# Substitutions in a nanobody against a DUF5666 domain

The surface covered by this nanobody is a patch of strands and loops on a DUF5666 domain-containing protein from Thermodesulfobacteriota. The strands carry many nonpolar side chains, and the loops are rich in acidic ones. All structures and binding outcomes described here come from computation, not measurement.

Target sequence: MTETTTIRGIVIPVAWDEKGDVISVAIATYQEEKYLVADSSTGRRLISLLKKSVAVEGVIKDEDTDKIIYAKTIRIDQYGTQDTGRKTNQINGK

Starting nanobody: QVQLQESGGGLVQPGGSLRLSCAASGTSSRLVAMGWYRQAPGKERELVASILADGSIKYAESVEGRFTISRDNVKNTLYLQMNSLKPEDTAMYYCRDKLSDSWGQGTQVTVSS

A model of the two together, with the target as the first chain:
Amino acid sequence: MTETTTIRGIVIPVAWDEKGDVISVAIATYQEEKYLVADSSTGRRLISLLKKSVAVEGVIKDEDTDKIIYAKTIRIDQYGTQDTGRKTNQINGK
Amino acid sequence: QVQLQESGGGLVQPGGSLRLSCAASGTSSRLVAMGWYRQAPGKERELVASILADGSIKYAESVEGRFTISRDNVKNTLYLQMNSLKPEDTAMYYCRDKLSDSWGQGTQVTVSS
């Protein structure tokens, strides 16, 4: 049974190629947990979102104490939340 | 995609040593979350050693102190140095890239007198 979880945090780099370009990322949460982003087409899109606050929905697996998220959807949390709900990308709350 | 190719297995006497290699190719990868796993006949595949994302290393209790995992990012290769080998270490050994969930074909290690 495949259940998804949404995690929220900041996109951080975890691997670089020979030129110094980021090739793998993780999501760092407020609780200082780090979720490695699995190599998939959806997960690779997070590389362009370095330093952004995001909400990532996906399946989480523990692999030898590494936590890995297989991303299904990505939402960028933007500043400001309007209670009207027109455009809401939240970081830390509401 | 990442392709993984193991080598270095073979037949060795108890107490002997082997060094396994896992060459990674395809996508440019820095071998961030890699591991060695093994499967003996009739048993489930089990972790032997892994390099975690934070750079720390985890070993199965049965191999700690005897096996050493390492990587060479220039050669894009993961290693497993196996010392003081025991008959219980006999298994097919697999390299894995956890982020892509890619496995190598395996290399056989047989420890027998």
């Amino acid at each position: 049974m495949t259940e998804t979880t949404t995690i929220r945090g900041i996109v951080i780099p975890v691997a670089w190629d020979e030129k110094g370009d980021v090739i793998s990322v993780a999501i760092a949460t407020y609780q200082e947990e780090k979720y490695l982003v699995a190599d998939s087409s959806t997960g690779r899109r997070l590389i362009s979102l370095l330093k952004k606050s995001v909400a990532v929905e996906g399946v989480i697996k523990d692999e030898d104490t590494d936590k890995i998220i297989y991303a299904k959807t990505i939402r960028i949390d933007q500043y400001g939340t309007q209670d009207t709900g027109r455009k809401t990308n939240q970081i830390n709350g509401k | 995609q990442v392709q993984l190719q193991e080598s270095g297995g073979g037949l060795v006497q108890p107490g002997g040593s082997l060094r396994l290699s896992c060459a990674a190719s395809g996508t440019s990868s820095r071998l961030v979350a890699m591991g060695w796993y093994r499967q003996a006949p009739g048993k489930e595949r089990e972790l032997v050693a892994s390099i975690l994302a934070d750079g720390s290393i985890k070993y199965a209790e049965s191999v700690e102190g005897r096996f050493t995992i390492s990587r060479d990012n220039v050669k894009n290769t993961l290693y497993l140095q196996m010392n003081s080998l025991k008959p219980e270490d006999t298994a097919m050994y697999y390299c894995r890239d956890k982020l892509s969930d890619s496995w190598g074909q395996g290399t056989q290690v047989t420890v027998s007198s």

Residues are numbered sequentially along each chain, without an antibody numbering scheme. All substitutions are in the nanobody, and target residues are marked as such. Each mutant is compared with the parent sequence, the best design up to that point.

## Mutant 1

Aspartate goes in place of Ser28, a CDR1 residue that grazes target Ile23, and tyrosine in place of Arg96, which forms a salt bridge from CDR3 to target Glu63. The pair is predicted to weaken binding. No reliable pose emerges, possibly because both substitutions make the nanobody more negative against an acidic surface.

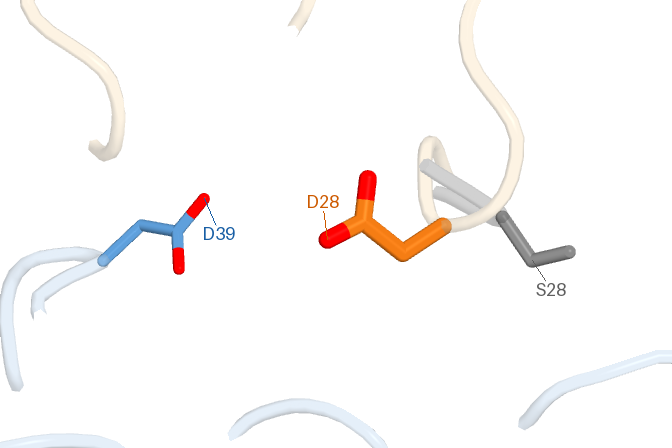
Aspartate in place of Ser28, near target Asp39, with the old side chain gray, the new one orange and target residues blue. These views use one predicted model apiece and draw its polar contacts as dashes; the description keeps to bonds found in a majority of the models.

## Mutant 2

This mutant has alanine in place of Ser29 and tryptophan in place of Ser100. The serines lightly touch target Ile23 and Asp39, respectively. It is predicted to bind much more weakly. Its placement is uncertain, and such marginal original contacts do not explain the loss.

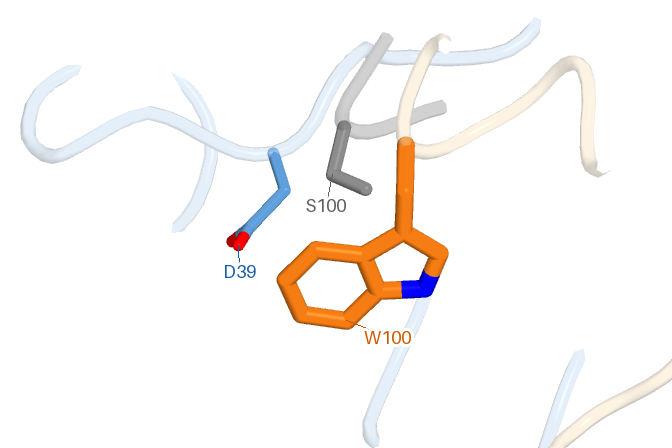
Tryptophan in place of Ser100, with target Asp39.

## Mutant 3

Valine in place of Ser29, beside target Ile23, accompanies arginine in place of Lys98, which forms salt bridges with target Asp64 and Asp66. The combination is predicted to be strongly deleterious. No dependable complex is found even though charge is conserved, so side-chain shape may matter at either position.

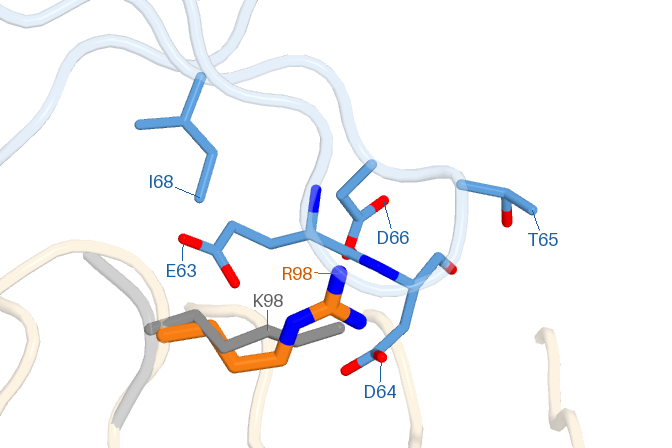
Arginine in place of Lys98, overlaid on the parent pose near target Glu63, Asp64 and Asp66.

## Mutant 4

Tyrosine is put in place of Ser29, at the edge of target Ile23, and glutamate in place of Ala33, which brushes target Leu36 and Asp66. Binding is predicted to weaken greatly. The pose is unresolved, but a carboxylate would plausibly suit neither the nonpolar leucine nor the like-charged aspartate.

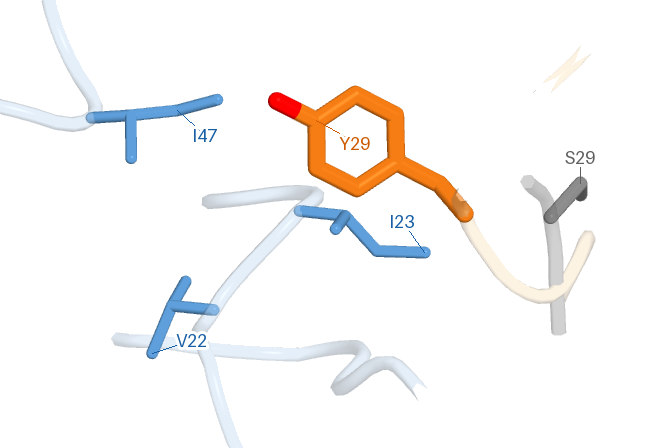
Tyrosine in place of Ser29, overlaid on the parent pose near target Val22, Ile23 and Ile47.

## Mutant 5

Here valine stands in place of Arg96, the partner of target Glu63, and asparagine in place of Ser100, which skims target Asp39. The mutant is predicted to bind more weakly. It cannot be placed reliably, and as in mutant 1, removing the Arg96 salt bridge may contribute.

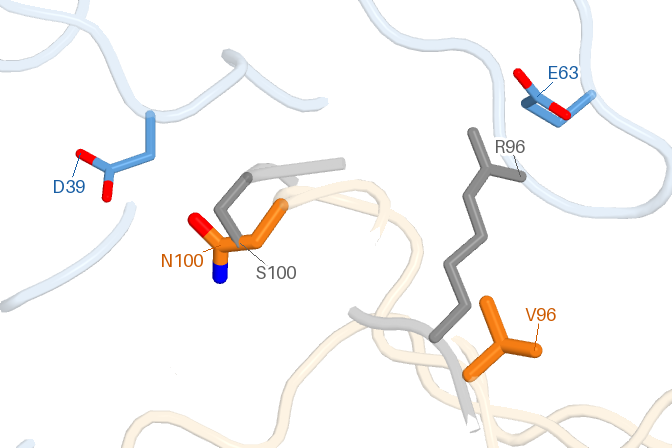
Valine in place of Arg96 and asparagine in place of Ser100, with target Glu63 and Asp39.

## Mutant 6

The substitutions are serine in place of Ala53, in CDR2, and phenylalanine in place of Leu99. Both original residues rest against target Leu36, and their backbones hydrogen-bond to target Asp66 and Asp39, respectively. Together the changes are predicted to weaken binding sharply. No clear pose results; disturbed packing around target Leu36 is one possible cause.

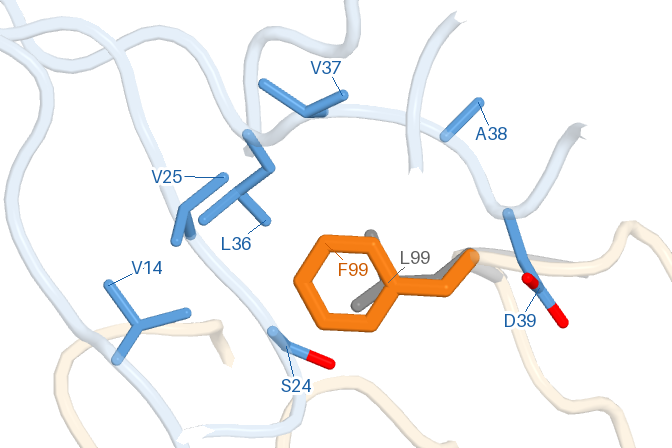
Phenylalanine in place of Leu99, overlaid on the parent pose near target Leu36, Ala38 and Asp39.

## Mutant 7

Leucine in place of Ala33, close to target Leu36 and Asp66, is paired with histidine in place of Lys98, which bridges target Asp64 and Asp66. The effect is predicted to be highly deleterious. The model settles on no trustworthy arrangement. Histidine, shorter and mostly uncharged at neutral pH, probably cannot sustain the lysine's salt bridges.

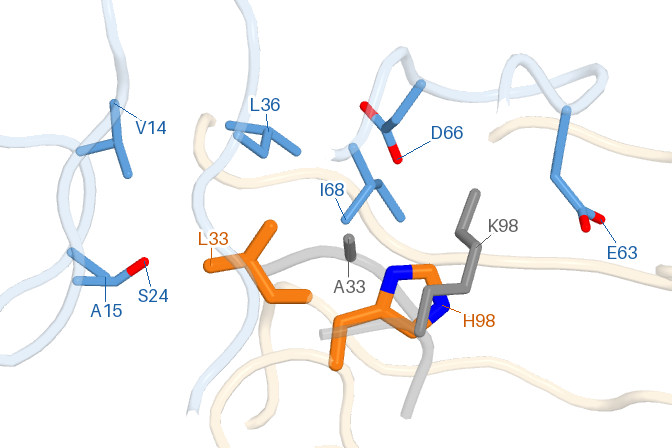
Leucine in place of Ala33 and histidine in place of Lys98, with target Leu36, Glu63 and Asp66.

## Mutant 8

Valine again appears in place of Ser29, next to target Ile23, now with tryptophan in place of Leu52, which lies against target Asp66. Far weaker binding is predicted, with no well-defined pose. The large indole may crowd the acidic loop, although every mutant altering Ser29 has also fared poorly.

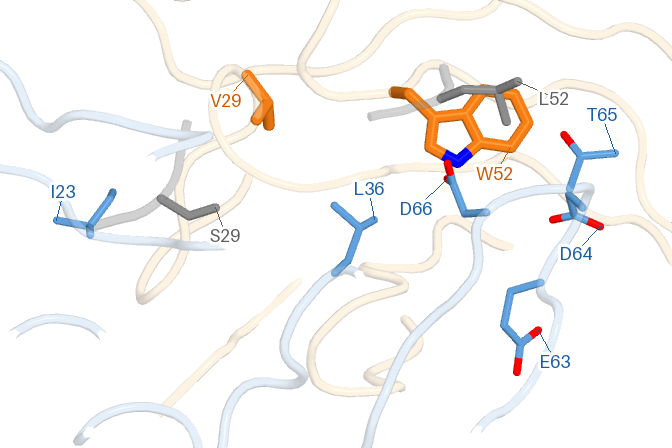
Valine in place of Ser29 and tryptophan in place of Leu52, overlaid on the parent pose near target Ile23 and Asp66.

## Mutant 9

This mutant carries leucine in place of Ala33 and arginine in place of Ser100. The alanine only grazes target Leu36 and Asp66, and the serine target Asp39. The pair is predicted to strengthen binding, and the mutant becomes the parent sequence.

Leu33 packs against target Leu36, which Leu99 relinquishes. Arg100 lies along target Asp39 and forms a salt bridge with it, while nanobody Ser50 gains a hydrogen bond to target Asp64. Either longer side chain may help by reaching a chemically matched partner. Leu33 is evidently acceptable here, which casts suspicion on the histidine in mutant 7.

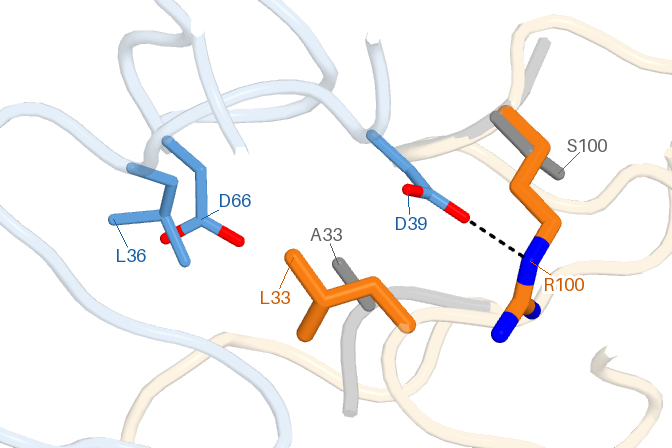
Leucine in place of Ala33 and arginine in place of Ser100, with target Leu36, Asp39 and Asp66.

## Mutant 10

In CDR2, arginine goes in place of Ala53, which contacts target Leu36 and Asp66, and threonine in place of Ile57, which has no lasting target contact. The mutant is predicted to bind much more tightly, and both substitutions are carried forward.

Arg53 packs on target Ala15 and Ile23 and hydrogen-bonds to the backbone of target Trp16. Nanobody Arg30 gains a salt bridge to target Asp17, Val32 meets target Ser24, and Leu33 meets target Asp66, while the Ser50 hydrogen bond disappears. Thr57 makes no steady contact, so the arginine, with its nonpolar stem and polar tip, is the likelier contributor, though it is not tested alone.

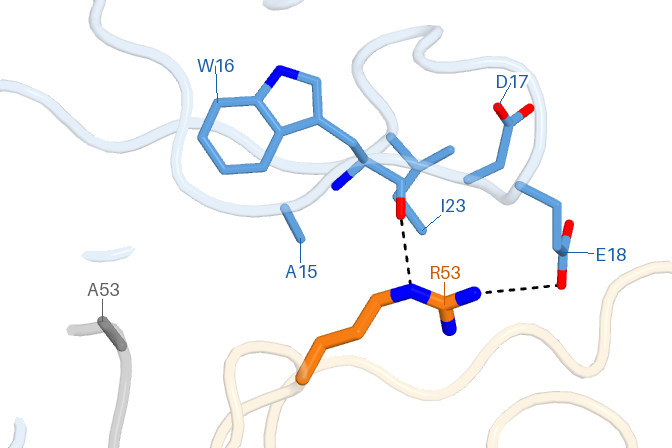
Arginine in place of Ala53, with the earlier nanobody overlaid on the new pose near target Ala15, Trp16 and Ile23.

## Mutant 11

Asparagine is put in place of Arg30, which touches target Ile23 and pairs with target Asp17, and phenylalanine in place of Asp101, which just reaches target Tyr70. The change is predicted to be beneficial, making this the new parent sequence.

Asn30 keeps the contact with target Ile23 but not the salt bridge. Phe101 packs against target Ala38, Lys61 and Ile68, and nanobody Tyr37 and Lys98 gain packing on target Asp64 and Glu63, respectively. Covering a largely nonpolar patch while shedding a negative charge may outweigh the lost ion pair.

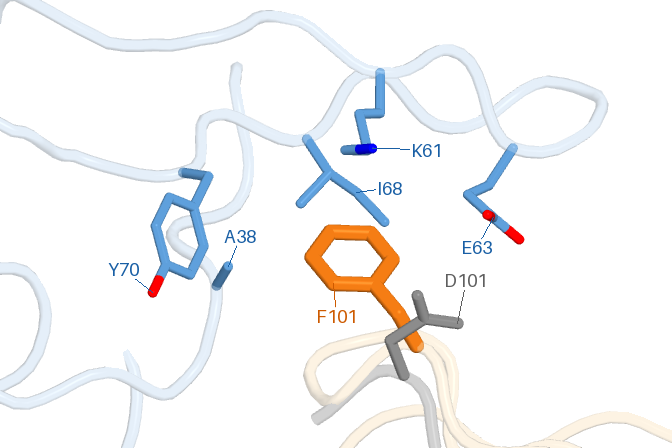
Phenylalanine in place of Asp101, with target Ala38, Lys61, Ile68 and Tyr70.

## Mutant 12

Isoleucine in place of Asn30, which rests on target Ile23, comes with tryptophan in place of Phe101, which covers target Ala38, Lys61 and Ile68. These substitutions are predicted to weaken binding greatly. Ile30 hardly reaches target Ile23, Trp101 trades target Ala38 and Ile68 for Tyr70, and Arg53 leaves target Ala15. The indole may be too large to sit where the phenyl ring does.

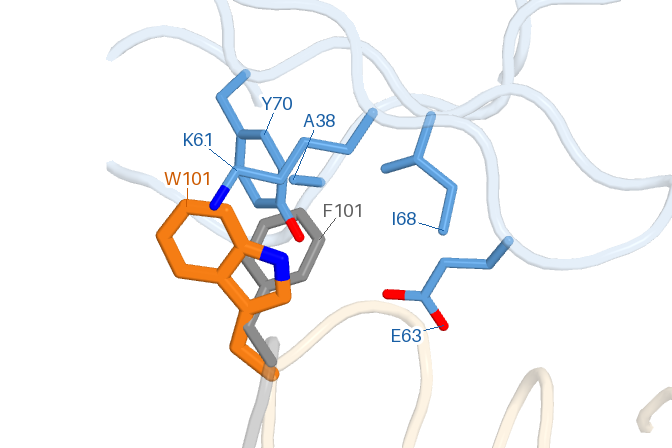
Tryptophan in place of Phe101, with target Ala38, Lys61, Ile68 and Tyr70.

## Mutant 13

Asparagine goes in place of Arg53, which contacts target Ala15, Trp16 and Ile23 and, in this parent, forms a salt bridge with target Glu18. Arginine goes in place of Lys98, which engages target Glu63, Asp64 and Asp66. The mutant is predicted to bind far more weakly.

Asn53 retains only target Ala15. Arg98 forms salt bridges across the acidic cluster, but Tyr37 loses target Asp64 and Leu33 loses target Asp66. Shorter reach at position 53 and extra bulk at 98 could each be responsible.

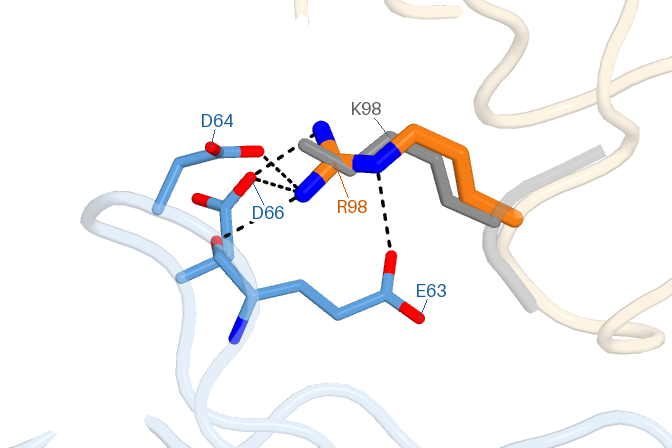
Arginine in place of Lys98, with target Glu63, Asp64 and Asp66.

## Mutant 14

This mutant has isoleucine in place of Lys98, amid target Glu63, Asp64 and Asp66, and leucine in place of Phe101, on target Ala38, Lys61 and Ile68. A severely deleterious effect is predicted, and no credible pose is obtained. Isoleucine cannot pair with carboxylates, and leucine may cover the nonpolar patch less well.

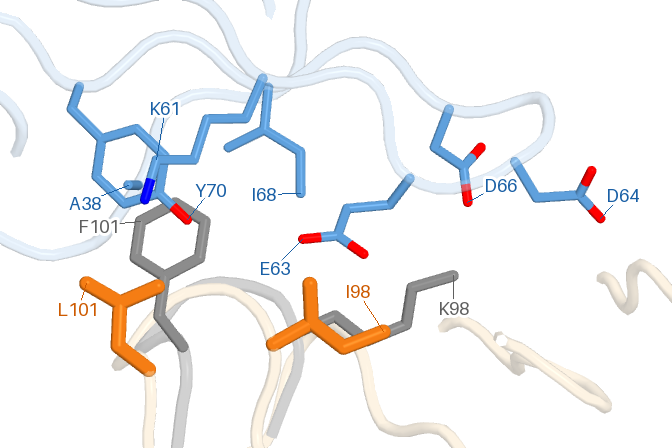
Isoleucine in place of Lys98 and leucine in place of Phe101, with target Glu63, Asp64, Asp66 and Ile68.

## Mutant 15

Asparagine in place of Lys98 is combined with tyrosine in place of Arg100. The lysine forms salt bridges with target Asp64 and Asp66, and the arginine with target Asp39. Binding is predicted to be much weaker. The nanobody's position becomes uncertain, plausibly because neither neutral replacement can form those ion pairs.

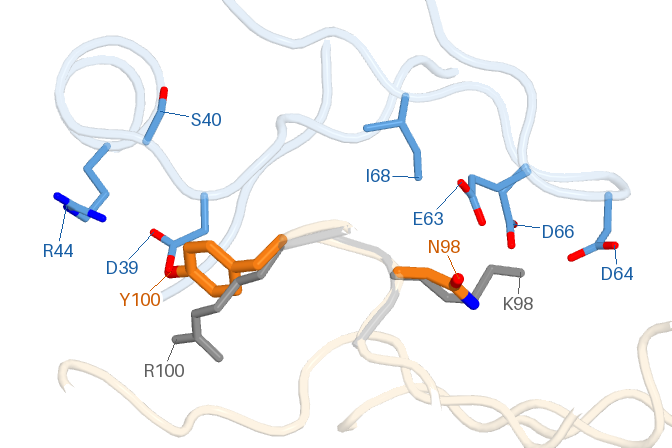
Asparagine in place of Lys98 and tyrosine in place of Arg100, overlaid on the parent pose near target Asp39, Asp64 and Asp66.

## Mutant 16

Phenylalanine is introduced in place of both Leu52, which now brushes target Val14, and Leu99, which packs on target Ile68 and shares a backbone hydrogen bond with target Asp39. The pair is predicted to weaken binding. Yet Phe52 packs on target Val14 and Ala15, and Phe99 adds target Leu36 to the leucine's partners. The contacts do not account for this outcome.

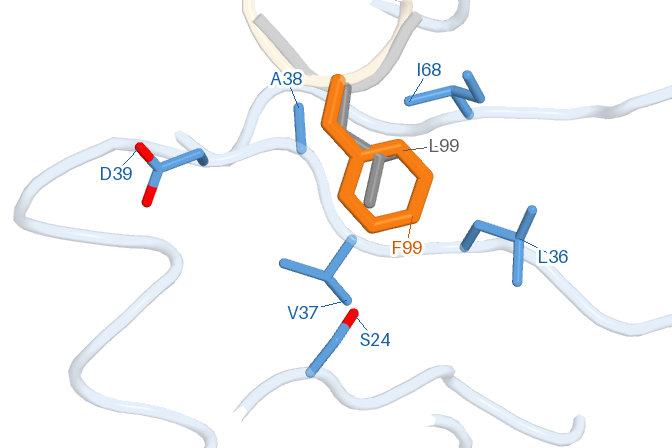
Phenylalanine in place of Leu99, with target Leu36, Asp39 and Ile68.

## Mutant 17

Serine stands in place of Arg53, which spans target Ala15, Trp16, Glu18 and Ile23, and aspartate in place of Phe101, on target Ala38, Lys61 and Ile68. The result is predicted to be strongly deleterious.

Ser53 keeps target Ala15 and hydrogen-bonds to the backbone of target Val14, while Asp101 has no steady partner. Nanobody Asn30, Leu52 and Lys58 gain contacts, but Tyr37 and Lys98 lose packing. The gains apparently cannot compensate for removing the large side chains.

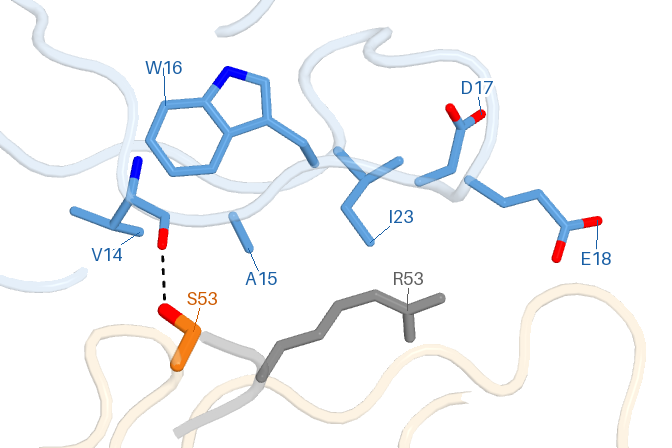
Serine in place of Arg53, with target Val14, Ala15, Trp16, Glu18 and Ile23.

## Mutant 18

Lysine goes in place of Arg96, paired with target Glu63, and glycine in place of Leu99, which contacts target Ile68 and the backbone of target Asp39. The mutant is predicted to bind much more weakly. It has no convincing pose. Glycine removes packing and may loosen CDR3, while lysine may not reproduce the arginine's geometry.

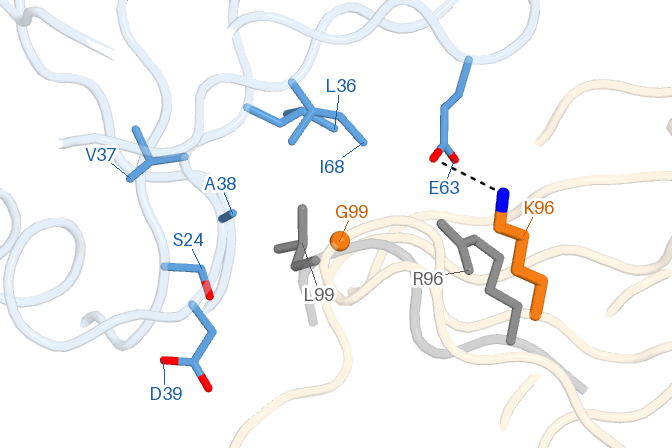
Lysine in place of Arg96 and glycine in place of Leu99, with target Asp39, Glu63 and Ile68.

## Mutant 19

Arginine returns in place of Asn30, on target Ile23, with serine in place of Arg53, which contacts target Ala15, Trp16, Glu18 and Ile23. This is predicted to weaken binding greatly. Arg30 packs on target Ile23 without regaining its salt bridge, and Ser53 reaches only target Val14 and Ala15. Since Phe101 remains, the result strengthens the inference that position 53 benefits from arginine's length and charge.

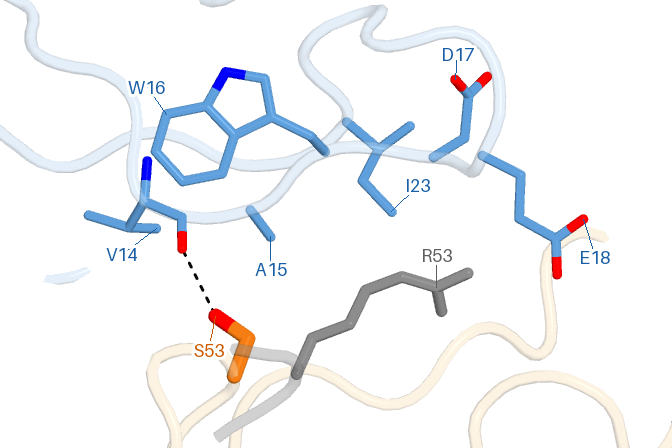
Serine in place of Arg53, with target Val14, Ala15, Trp16, Glu18 and Ile23.

## What the target favors

The best design is mutant 11, which is predicted to bind much more tightly than the starting nanobody and has a confidently modelled interface. It carries Asn30, Leu33, Arg53, Thr57, Arg100 and Phe101.

Final nanobody: QVQLQESGGGLVQPGGSLRLSCAASGTSSNLVLMGWYRQAPGKERELVASILRDGSTKYAESVEGRFTISRDNVKNTLYLQMNSLKPEDTAMYYCRDKLRFSWGQGTQVTVSS

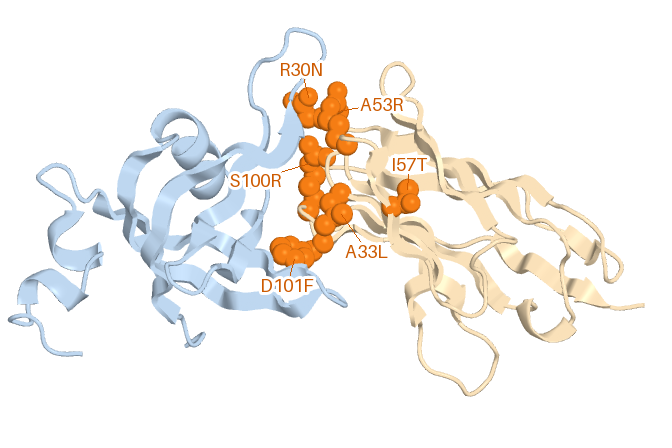
The final complex, with the target pale blue, the nanobody pale orange and the substituted side chains as orange spheres.

The predictions favor positive side chains facing the target's acidic residues: Arg96 at target Glu63, Lys98 at target Asp64 and Asp66, Arg100 at target Asp39, and Arg53 at target Glu18. Nanobody Lys58 also pairs with target Asp66, and framework residues Tyr37 and Leu47 support target Asp64.

On the strands, they favor packing by side chains of the appropriate size. Val32 and the stem of Arg53 cover target Ala15 and Ile23, Leu99 meets target Ile68, and Phe101 lies over target Ala38, Lys61 and Ile68. Leucine at position 33 ends up against target Asp66.

Because substitutions come in pairs, individual preferences remain inferences. With that caution, the predictions argue against replacing Arg96 or Lys98 even with another basic residue, shortening Arg53, exchanging Phe101 for tryptophan, leucine or aspartate, and putting aromatic rings at positions 52 and 99.